# Substitutions in a nanobody against a DksA C4-type domain

The target was a DksA C4-type domain-containing protein, or one domain of it: MMSELEQLKEDICMKSFGRSRNLALAAGQCVKCGTYDLDFRDEPSQREYKLTVWCQSCQDDFFGLGSDGEIAWEEDED

The starting binder was a 122-residue nanobody (VHH): QVQLVESGGGSVQPGESLRLSCQASGRLSSIDLVAWYRQAPGKQRELVARINAGGSPLYGDSAWGRFTISRDNTRNTVYLQMTSLNVEDTAVYYCNGQRVILGRYNSVEEYWGRGTQVTVSS

Backbone model:
């Protein structure tokens, strides 16, 4: 039986993204965008997937990072 | 139903490499996630690596940077290439498969191999 915390995580993912967290984990999928492209650039990003079930791109978007892992949220160039 | 059979285990010296194979009795392409776990005596089973149907890998903490998992659906086989082995890598390595079944009620089927022994000793 799923713990109360795990059920909460499942409910949030279903509500926020329309996708089951538990099934995404079982299939090796990003729960947010649904991609199966789960190549991570470093160990911290891989560890983050184990927690959030987000691919590299979804993590970068949330944390304001560019594709190289550098902070991109100020983006001085145009 | 689906059987997973590991091979490639053996005894090696520290610093050497081994390649483990996990062969599926059915179509590997029907298995959504294939993983390698290991268990040393007196320790809990831990994830070493897993690979999804798209070929994207995910590694456990002890494997990052040293091991490579790959999937060959035409040969129905998943490989674990282990390099820079040390004595802490001594364990029984198990192949695991997960298949997502979608329907009226979604479920996950799980399959385990019997394991292959890897021993690293000087």
């Amino acid at each position: 039986m799923m713990s109360e915390l795990e059920q909460l995580k499942e409910d949030i993912c279903m509500k926020s993204f329309g996708r089951s967290r538990n099934l995404a984990l079982a299939a090796g999928q990003c729960v947010k965008c649904g991609t199966y492209d789960l190549d991570f650039r470093d160990e911290p990003s891989q560890r983050e997937y184990k927690l959030t079930v987000w691919c590299q791109s979804c993590q970068d978007d949330f944390f304001g990072l560019g594709s190289d892992g550098e902070i991109a949220w100020e983006e001085d160039e145009d | 139903q689906v059987q997973l059979v590991e091979s490639g285990g053996g005894s090696v010296q520290p610093g050497e490499s081994l390649r483990l194979s996990c062969q599926a009795s059915g179509r590997l392409s029907s298995i959504d996630l294939v993983a390698w776990y290991r268990q040393a005596p007196g320790k809990q089973r831990e994830l070493v690596a897993r690979i999804n149907a798209g070929g994207s890998p995910l590694y456990g903490d002890s494997a990052w940077g040293r091991f490579t998992i790959s999937r060959d659906n035409t040969r129905n086989t998943v490989y674990l290439q282990m390099t820079s082995l040390n004595v802490e890598d001594t364990a029984v390595y198990y192949c695991n498969g997960q298949r997502v079944i979608l329907g009226r009620y979604n479920s996950v089927e799980e399959y385990w191999g019997r394991g292959t022994q890897v021993t690293v000793s000087s």

Residues are numbered sequentially along each chain, not by an antibody scheme. The site combined two helical patches of the target, around A26 and Q46, with loop residues such as G28, Y36 and L38. The binder's D32 and L33 in CDR1, and V100, N106 and V108 in CDR3, lay against target L23, A26 and A27. CDR2 reached the loops and the second helical patch, where framework residues D61 and W64 also made contact.

All structures here were computed, so every effect on binding should be read as a prediction, not a measurement. Each trial altered the best design so far, called the reference, and was compared with it.

## Trial 1: S56K and Q98I

In the variant with S56K and Q98I, predicted recognition of the target was far poorer. S56 in CDR2 had hydrogen-bonded to the backbone of target Y36 and L38, while Q98 in CDR3 only grazed target A26. The variant could not be placed reliably on the target, so neither substitution could be singled out. Both were discarded.

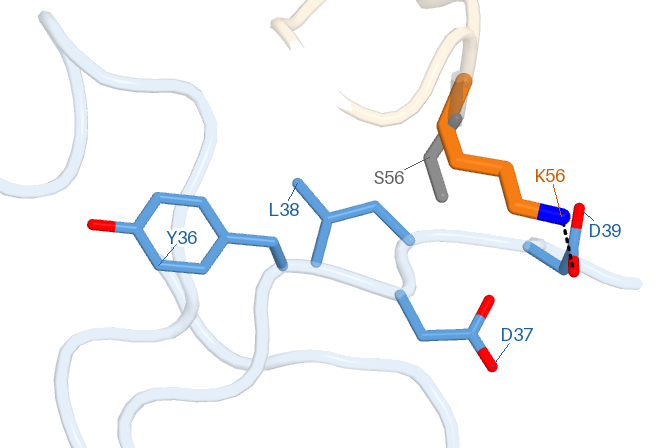
S56K near target Y36, D37, L38 and D39, with the old side chain gray, the new one orange and target residues blue. Throughout, dashed lines are the polar contacts of just the one model drawn; the text follows the consensus of the predictions, so the two can differ.

## Trial 2: Y59K

After Y59K, the predicted affinity was much lower, and the reference stood. Y59 in CDR2 had used its backbone to hydrogen-bond with target Q46 and K50. Lysine has the same backbone, yet no dependable complex emerged, suggesting that losing the ring or adding a charge mattered.

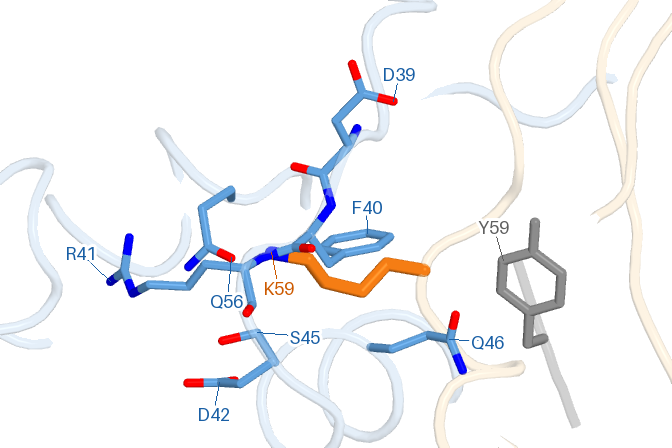
Y59K laid onto the earlier design's pose, with target residues including F40, D42 and Q46.

## Trial 3: A53K and G54V

Against the reference, A53K with G54V likely won on binding. Neither original CDR2 residue had made steady contact, whereas both K53 and V54 rested against target Y36. Lysine's long hydrocarbon stem and valine's branched side chain both suit an aromatic ring, which may explain the joint gain. This variant became the reference.

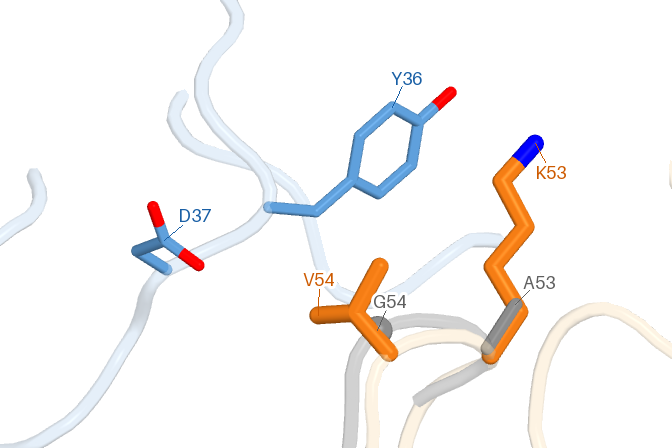
A53K and G54V beside target Y36 and D37.

## Trial 4: L102G and V108S

Compared with the reference, the binder carrying L102G and V108S showed a loss of predicted affinity. In CDR3, V108 had packed against target A26, but serine merely brushed L23 and A26. Position 102 skimmed target L23 before and after. Less nonpolar contact or a more flexible loop could account for the loss, and the pair was dropped.

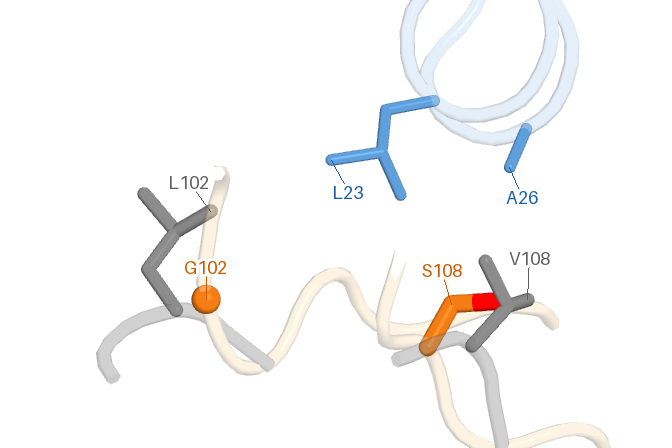
L102G and V108S near target L23 and A26.

## Trial 5: L58V

In the L58V variant, modelled recognition of the target was poorer. L58 in CDR2 had spanned target Q46, Y49 and K50. Valine, one carbon shorter, kept the first two but no longer reached K50. Leucine's length apparently mattered along this helix, and it was retained.

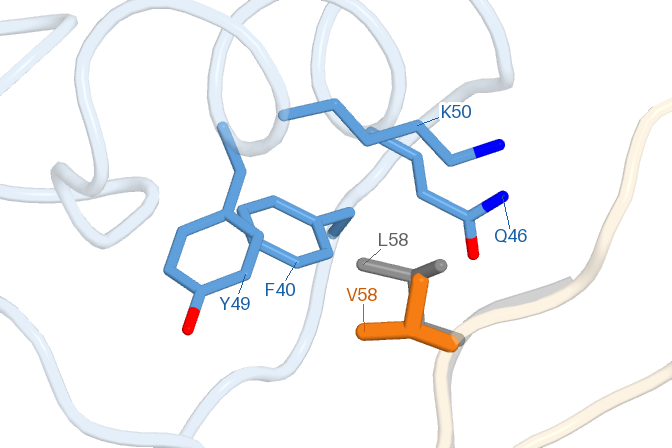
L58V with target F40, Q46, Y49 and K50.

## Trial 6: Q98E

After Q98E, the expected affinity was lower, so glutamine stayed. Both side chains lay against target A26, and the contacts alone did not explain the difference. Glutamate is similar in shape but charged, and may have been costly to shield from water beside a nonpolar alanine.

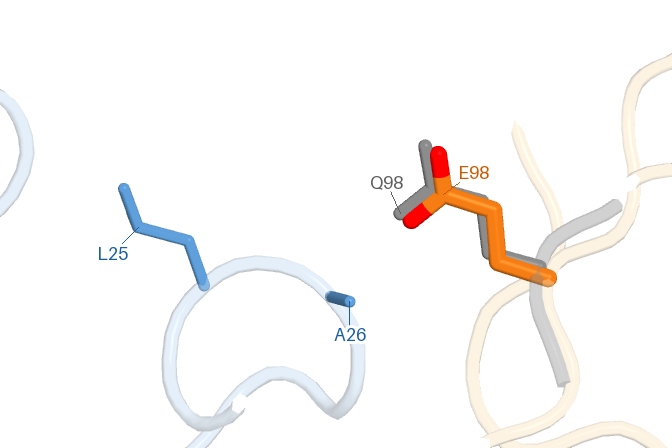
Q98E beside target L25 and A26.

## Trial 7: Q98F and S107Y

Against the reference, Q98F with S107Y likely tied on binding. F98 touched target A26 as glutamine had, and Y107 in CDR3, like the serine, stayed at the fringe of target L23. The rings seemed to be accommodated without finding new partners. Neither was carried forward.

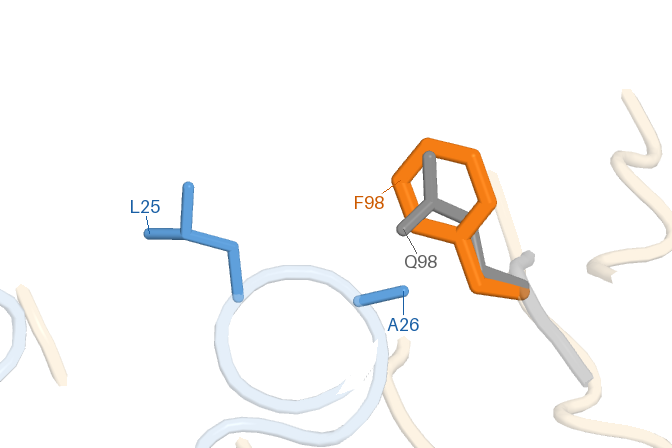
Q98F beside target L25 and A26.

## Trial 8: L33T

Relative to the reference, the binder carrying L33T showed a gain in predicted affinity. L33 in CDR1 had simply leaned on target A26. Threonine hydrogen-bonded to the backbone of A26 and packed against A27. With both a hydroxyl and a methyl group, it plausibly suited a surface where small side chains leave the backbone accessible. L33T joined the reference.

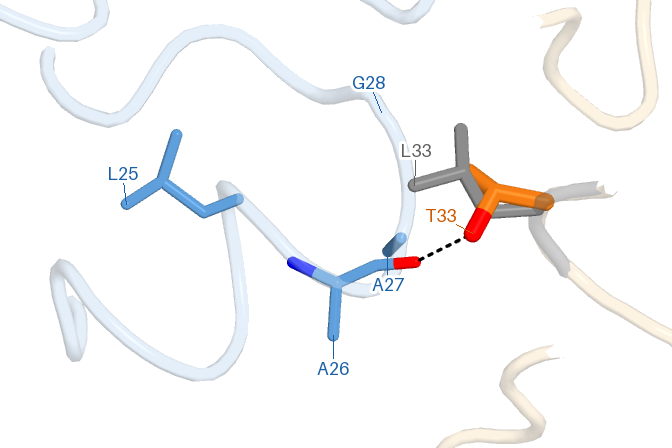
L33T with target L25, A26, A27 and G28.

## Trial 9: V54D and N106F

In the variant with V54D and N106F, computed recognition was far poorer. V54 had covered target Y36, and N106 in CDR3 had met target L23, but the variant had no credible placement. Aspartate may have been a poor partner for the ring, especially next to acidic target D37, or phenylalanine may have been too bulky. Both were rejected.

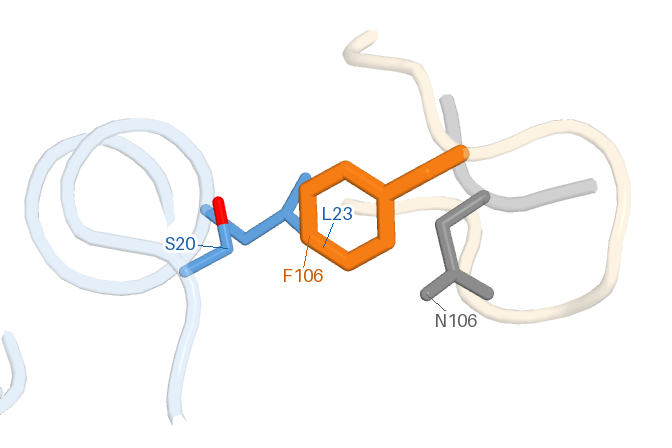
N106F laid onto the earlier design's pose, near target S20 and L23.

## Trial 10: Y59F

After Y59F, the predicted affinity was higher, and the variant became the reference. Removing the hydroxyl preserved this residue's backbone hydrogen bonds to target Q46 and K50. Nearby, the binder's R50 in CDR2 gained a hydrogen bond to target Y49. The benefit may therefore have been indirect, with the plain ring letting CDR2 settle differently.

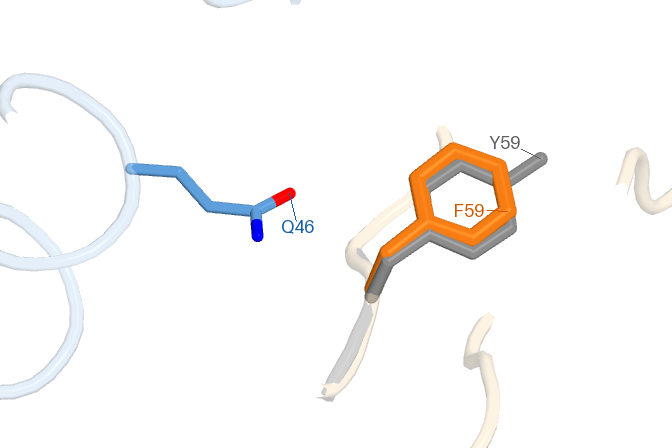
Y59F beside target Q46.

## Trial 11: V54N, F59E and Q98D

Against the reference, V54N, F59E and Q98D together likely lost on binding by a wide margin. They replaced the valine on target Y36, the aromatic residue by Q46 and the glutamine on A26, and no trustworthy complex resulted. Two added negative charges may have been unwelcome on this acidic target, though the individual effects were unresolved. None was kept.

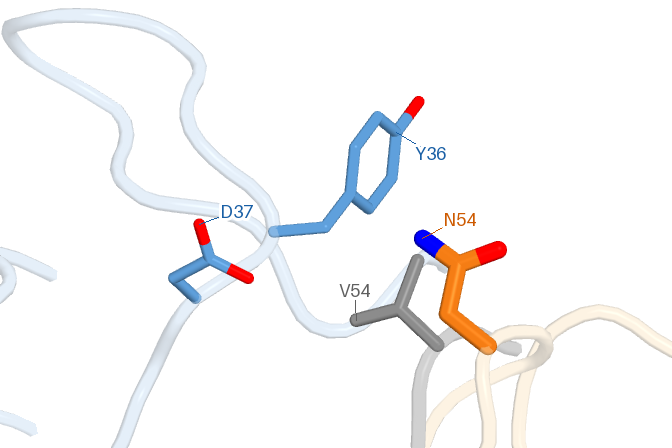
V54N laid onto the earlier design's pose, near target Y36 and D37.

## Trial 12: K53F and Q98I

Compared with the reference, the binder carrying K53F and Q98I showed essentially no change in predicted affinity. F53 still met target Y36, and I98 still met A26. Elsewhere, binder R50 lost its bond to target Y49, and N52 and V108 lost their packing against target G28 and A26, respectively. Any benefit from the more hydrophobic side chains may have been offset, and the reference remained.

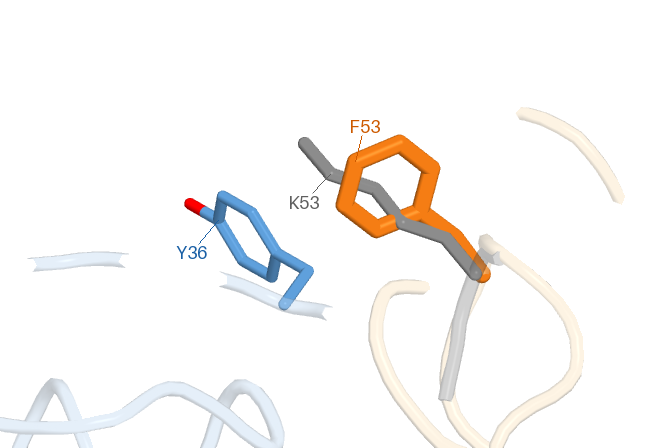
K53F beside target Y36.

## Trial 13: S56K, Q98V and L102Y

In the variant with S56K, Q98V and L102Y, predicted recognition was better, and all three entered the reference. K56 gave up serine's hydrogen bonds to the target backbone, but stretched along D37, L38 and D39 and formed salt bridges with both aspartates. Y102 packed against target L23, which leucine had only skimmed. V98 made little contact with target A26, V108 lost its packing there, and the bond from binder R50 to target Y49 disappeared.

The salt bridges and the larger ring were plausible sources of the gain, but neither was tested alone. S56K had also been part of the large predicted loss in trial 1, so its effect may have depended on the surrounding sequence.

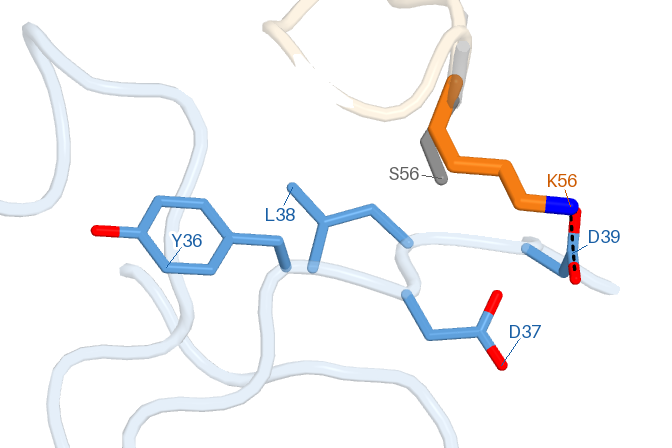
S56K with target Y36, D37, L38 and D39.

## Trial 14: P57I and F59Y

After P57I and F59Y, the modelled affinity was lower, and both were set aside. Position 57 in CDR2 remained only marginally in touch with target L38 and Q46, and position 59 kept its backbone bonds, so the contacts offered no explanation. The result agreed with the earlier preference for phenylalanine, although losing proline's rigidity could also have contributed.

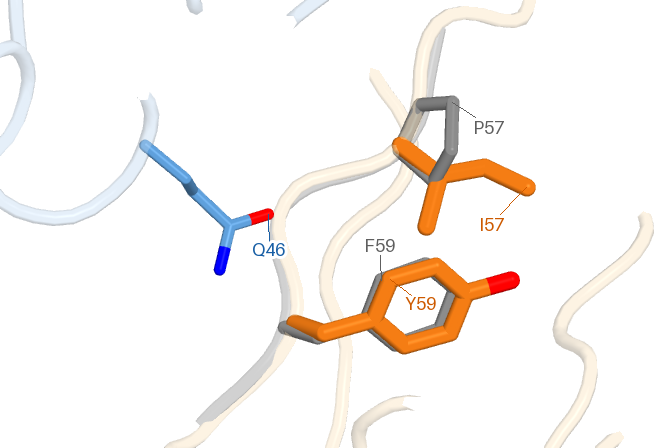
P57I and F59Y near target Q46.

## Trial 15: N52E

Against the reference, N52E likely lost heavily on binding. N52 in CDR2 had nestled against target G28 and hydrogen-bonded to the backbone of G28 and Y36. Glutamate is longer, charged and unable to donate hydrogen bonds as an amide does. It probably fitted this close space badly, as no reliable complex was found. Asparagine was kept.

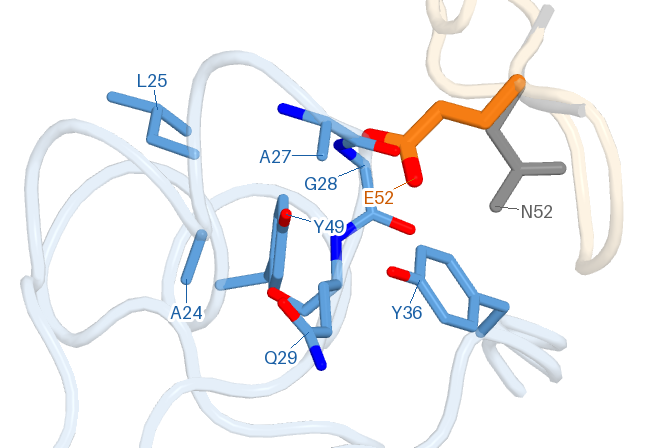
N52E laid onto the earlier design's pose, with target residues including G28, Q29 and Y36.

## Trial 16: N52R, L58I and Y102F

Relative to the reference, the binder carrying N52R, L58I and Y102F showed a large loss of predicted affinity. The substitutions altered the contacts with target G28 and Y36, the Q46 helix and L23 at once, leaving the binding arrangement uncertain. Long, charged arginine was the most drastic change and a reasonable suspect, but it was not isolated. The reference was unchanged.

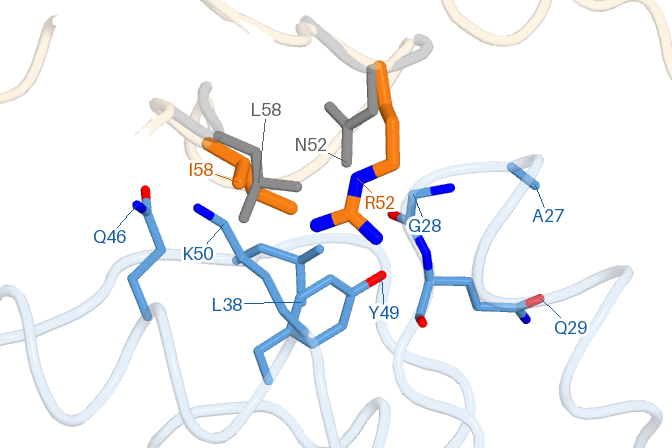
N52R and L58I laid onto the earlier design's pose, with target residues including G28, Q46, Y49 and K50.

## Trial 17: R50N, N52V and P57A

In the variant with R50N, N52V and P57A, expected recognition was far poorer. Binder R50 had hydrogen-bonded to the backbone of target L25, which shorter asparagine might not reach. Valine could not reproduce N52's side-chain hydrogen bonding, and alanine may have loosened CDR2. With no convincing complex, these remained inferences, and all three were dropped.

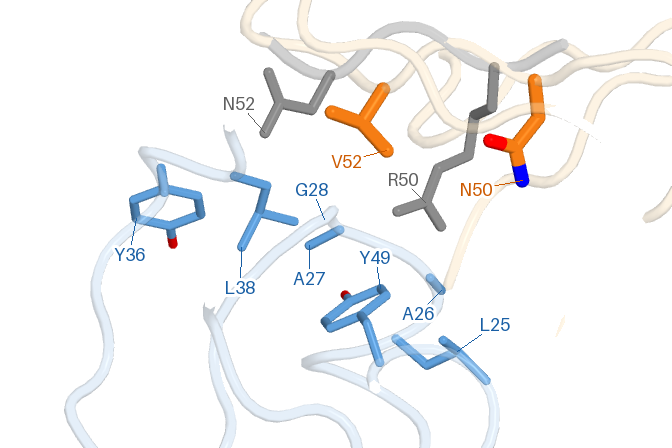
R50N and N52V with target residues including L25, G28, Y36 and Y49.

## Trial 18: R50W and V100W

After R50W and V100W, the computed affinity was much lower. R50 had reached the backbone of target L25, and V100 in CDR3 had fitted against target L23, A26 and A27. Either tryptophan could have crowded this patch, and the variant had no dependable position on the target. Neither was adopted.

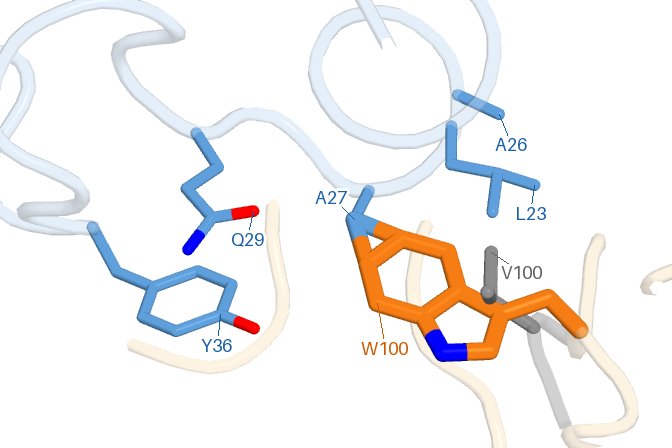
V100W with target L23, A26, A27, Q29 and Y36.

## The final design

The best design came from trial 13 and carried L33T, A53K, G54V, S56K, Y59F, Q98V and L102Y. It was predicted to bind far better than the start, with a confidently modelled interface.

Its sequence was: QVQLVESGGGSVQPGESLRLSCQASGRLSSIDTVAWYRQAPGKQRELVARINKVGKPLFGDSAWGRFTISRDNTRNTVYLQMTSLNVEDTAVYYCNGVRVIYGRYNSVEEYWGRGTQVTVSS

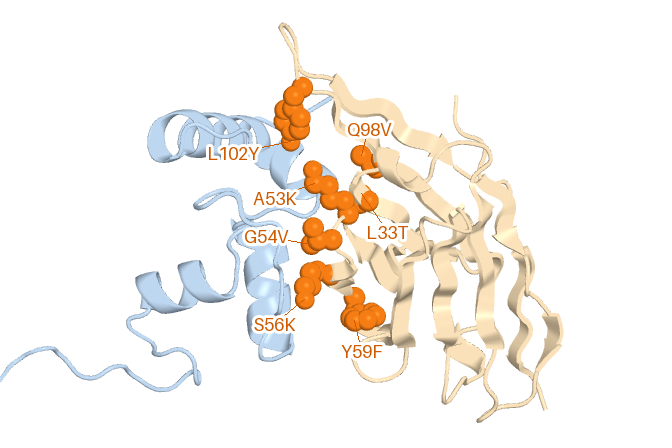
The whole final complex, with the target pale blue, the binder pale orange and side chains that differ from the start as orange spheres.

## What this target wants from a binder

The predictions favored polar side chains that reach the target's backbone: T33 to A26, R50 to L25, and N52 to G28 and Y36. Every variant that replaced N52 was predicted to bind far worse. Along the target's loop, they favored K53 and V54 covering Y36, with K53 also hydrogen-bonding to it, and, in the final sequence context, K56 pairing with D37 and D39.

On the Q46 helix, the models preferred leucine to valine at binder position 58 and phenylalanine to tyrosine at 59. Framework W64 packed against target D42, E43 and Q46, and D61 paired with target K50 despite lying near E43, but neither binder residue was varied. Around target L23, the favored design used compact V100 together with Y102 and N106, while position 98 tolerated several uncharged side chains.

The predictions argued against charge at binder positions 52 and 59 and acidic residues at 98. Less conclusively, because the substitutions came in groups, they also disfavored aspartate or asparagine at 54, bulky rings at 50, 100 and 106, and trimming the side chains at 102 and 108.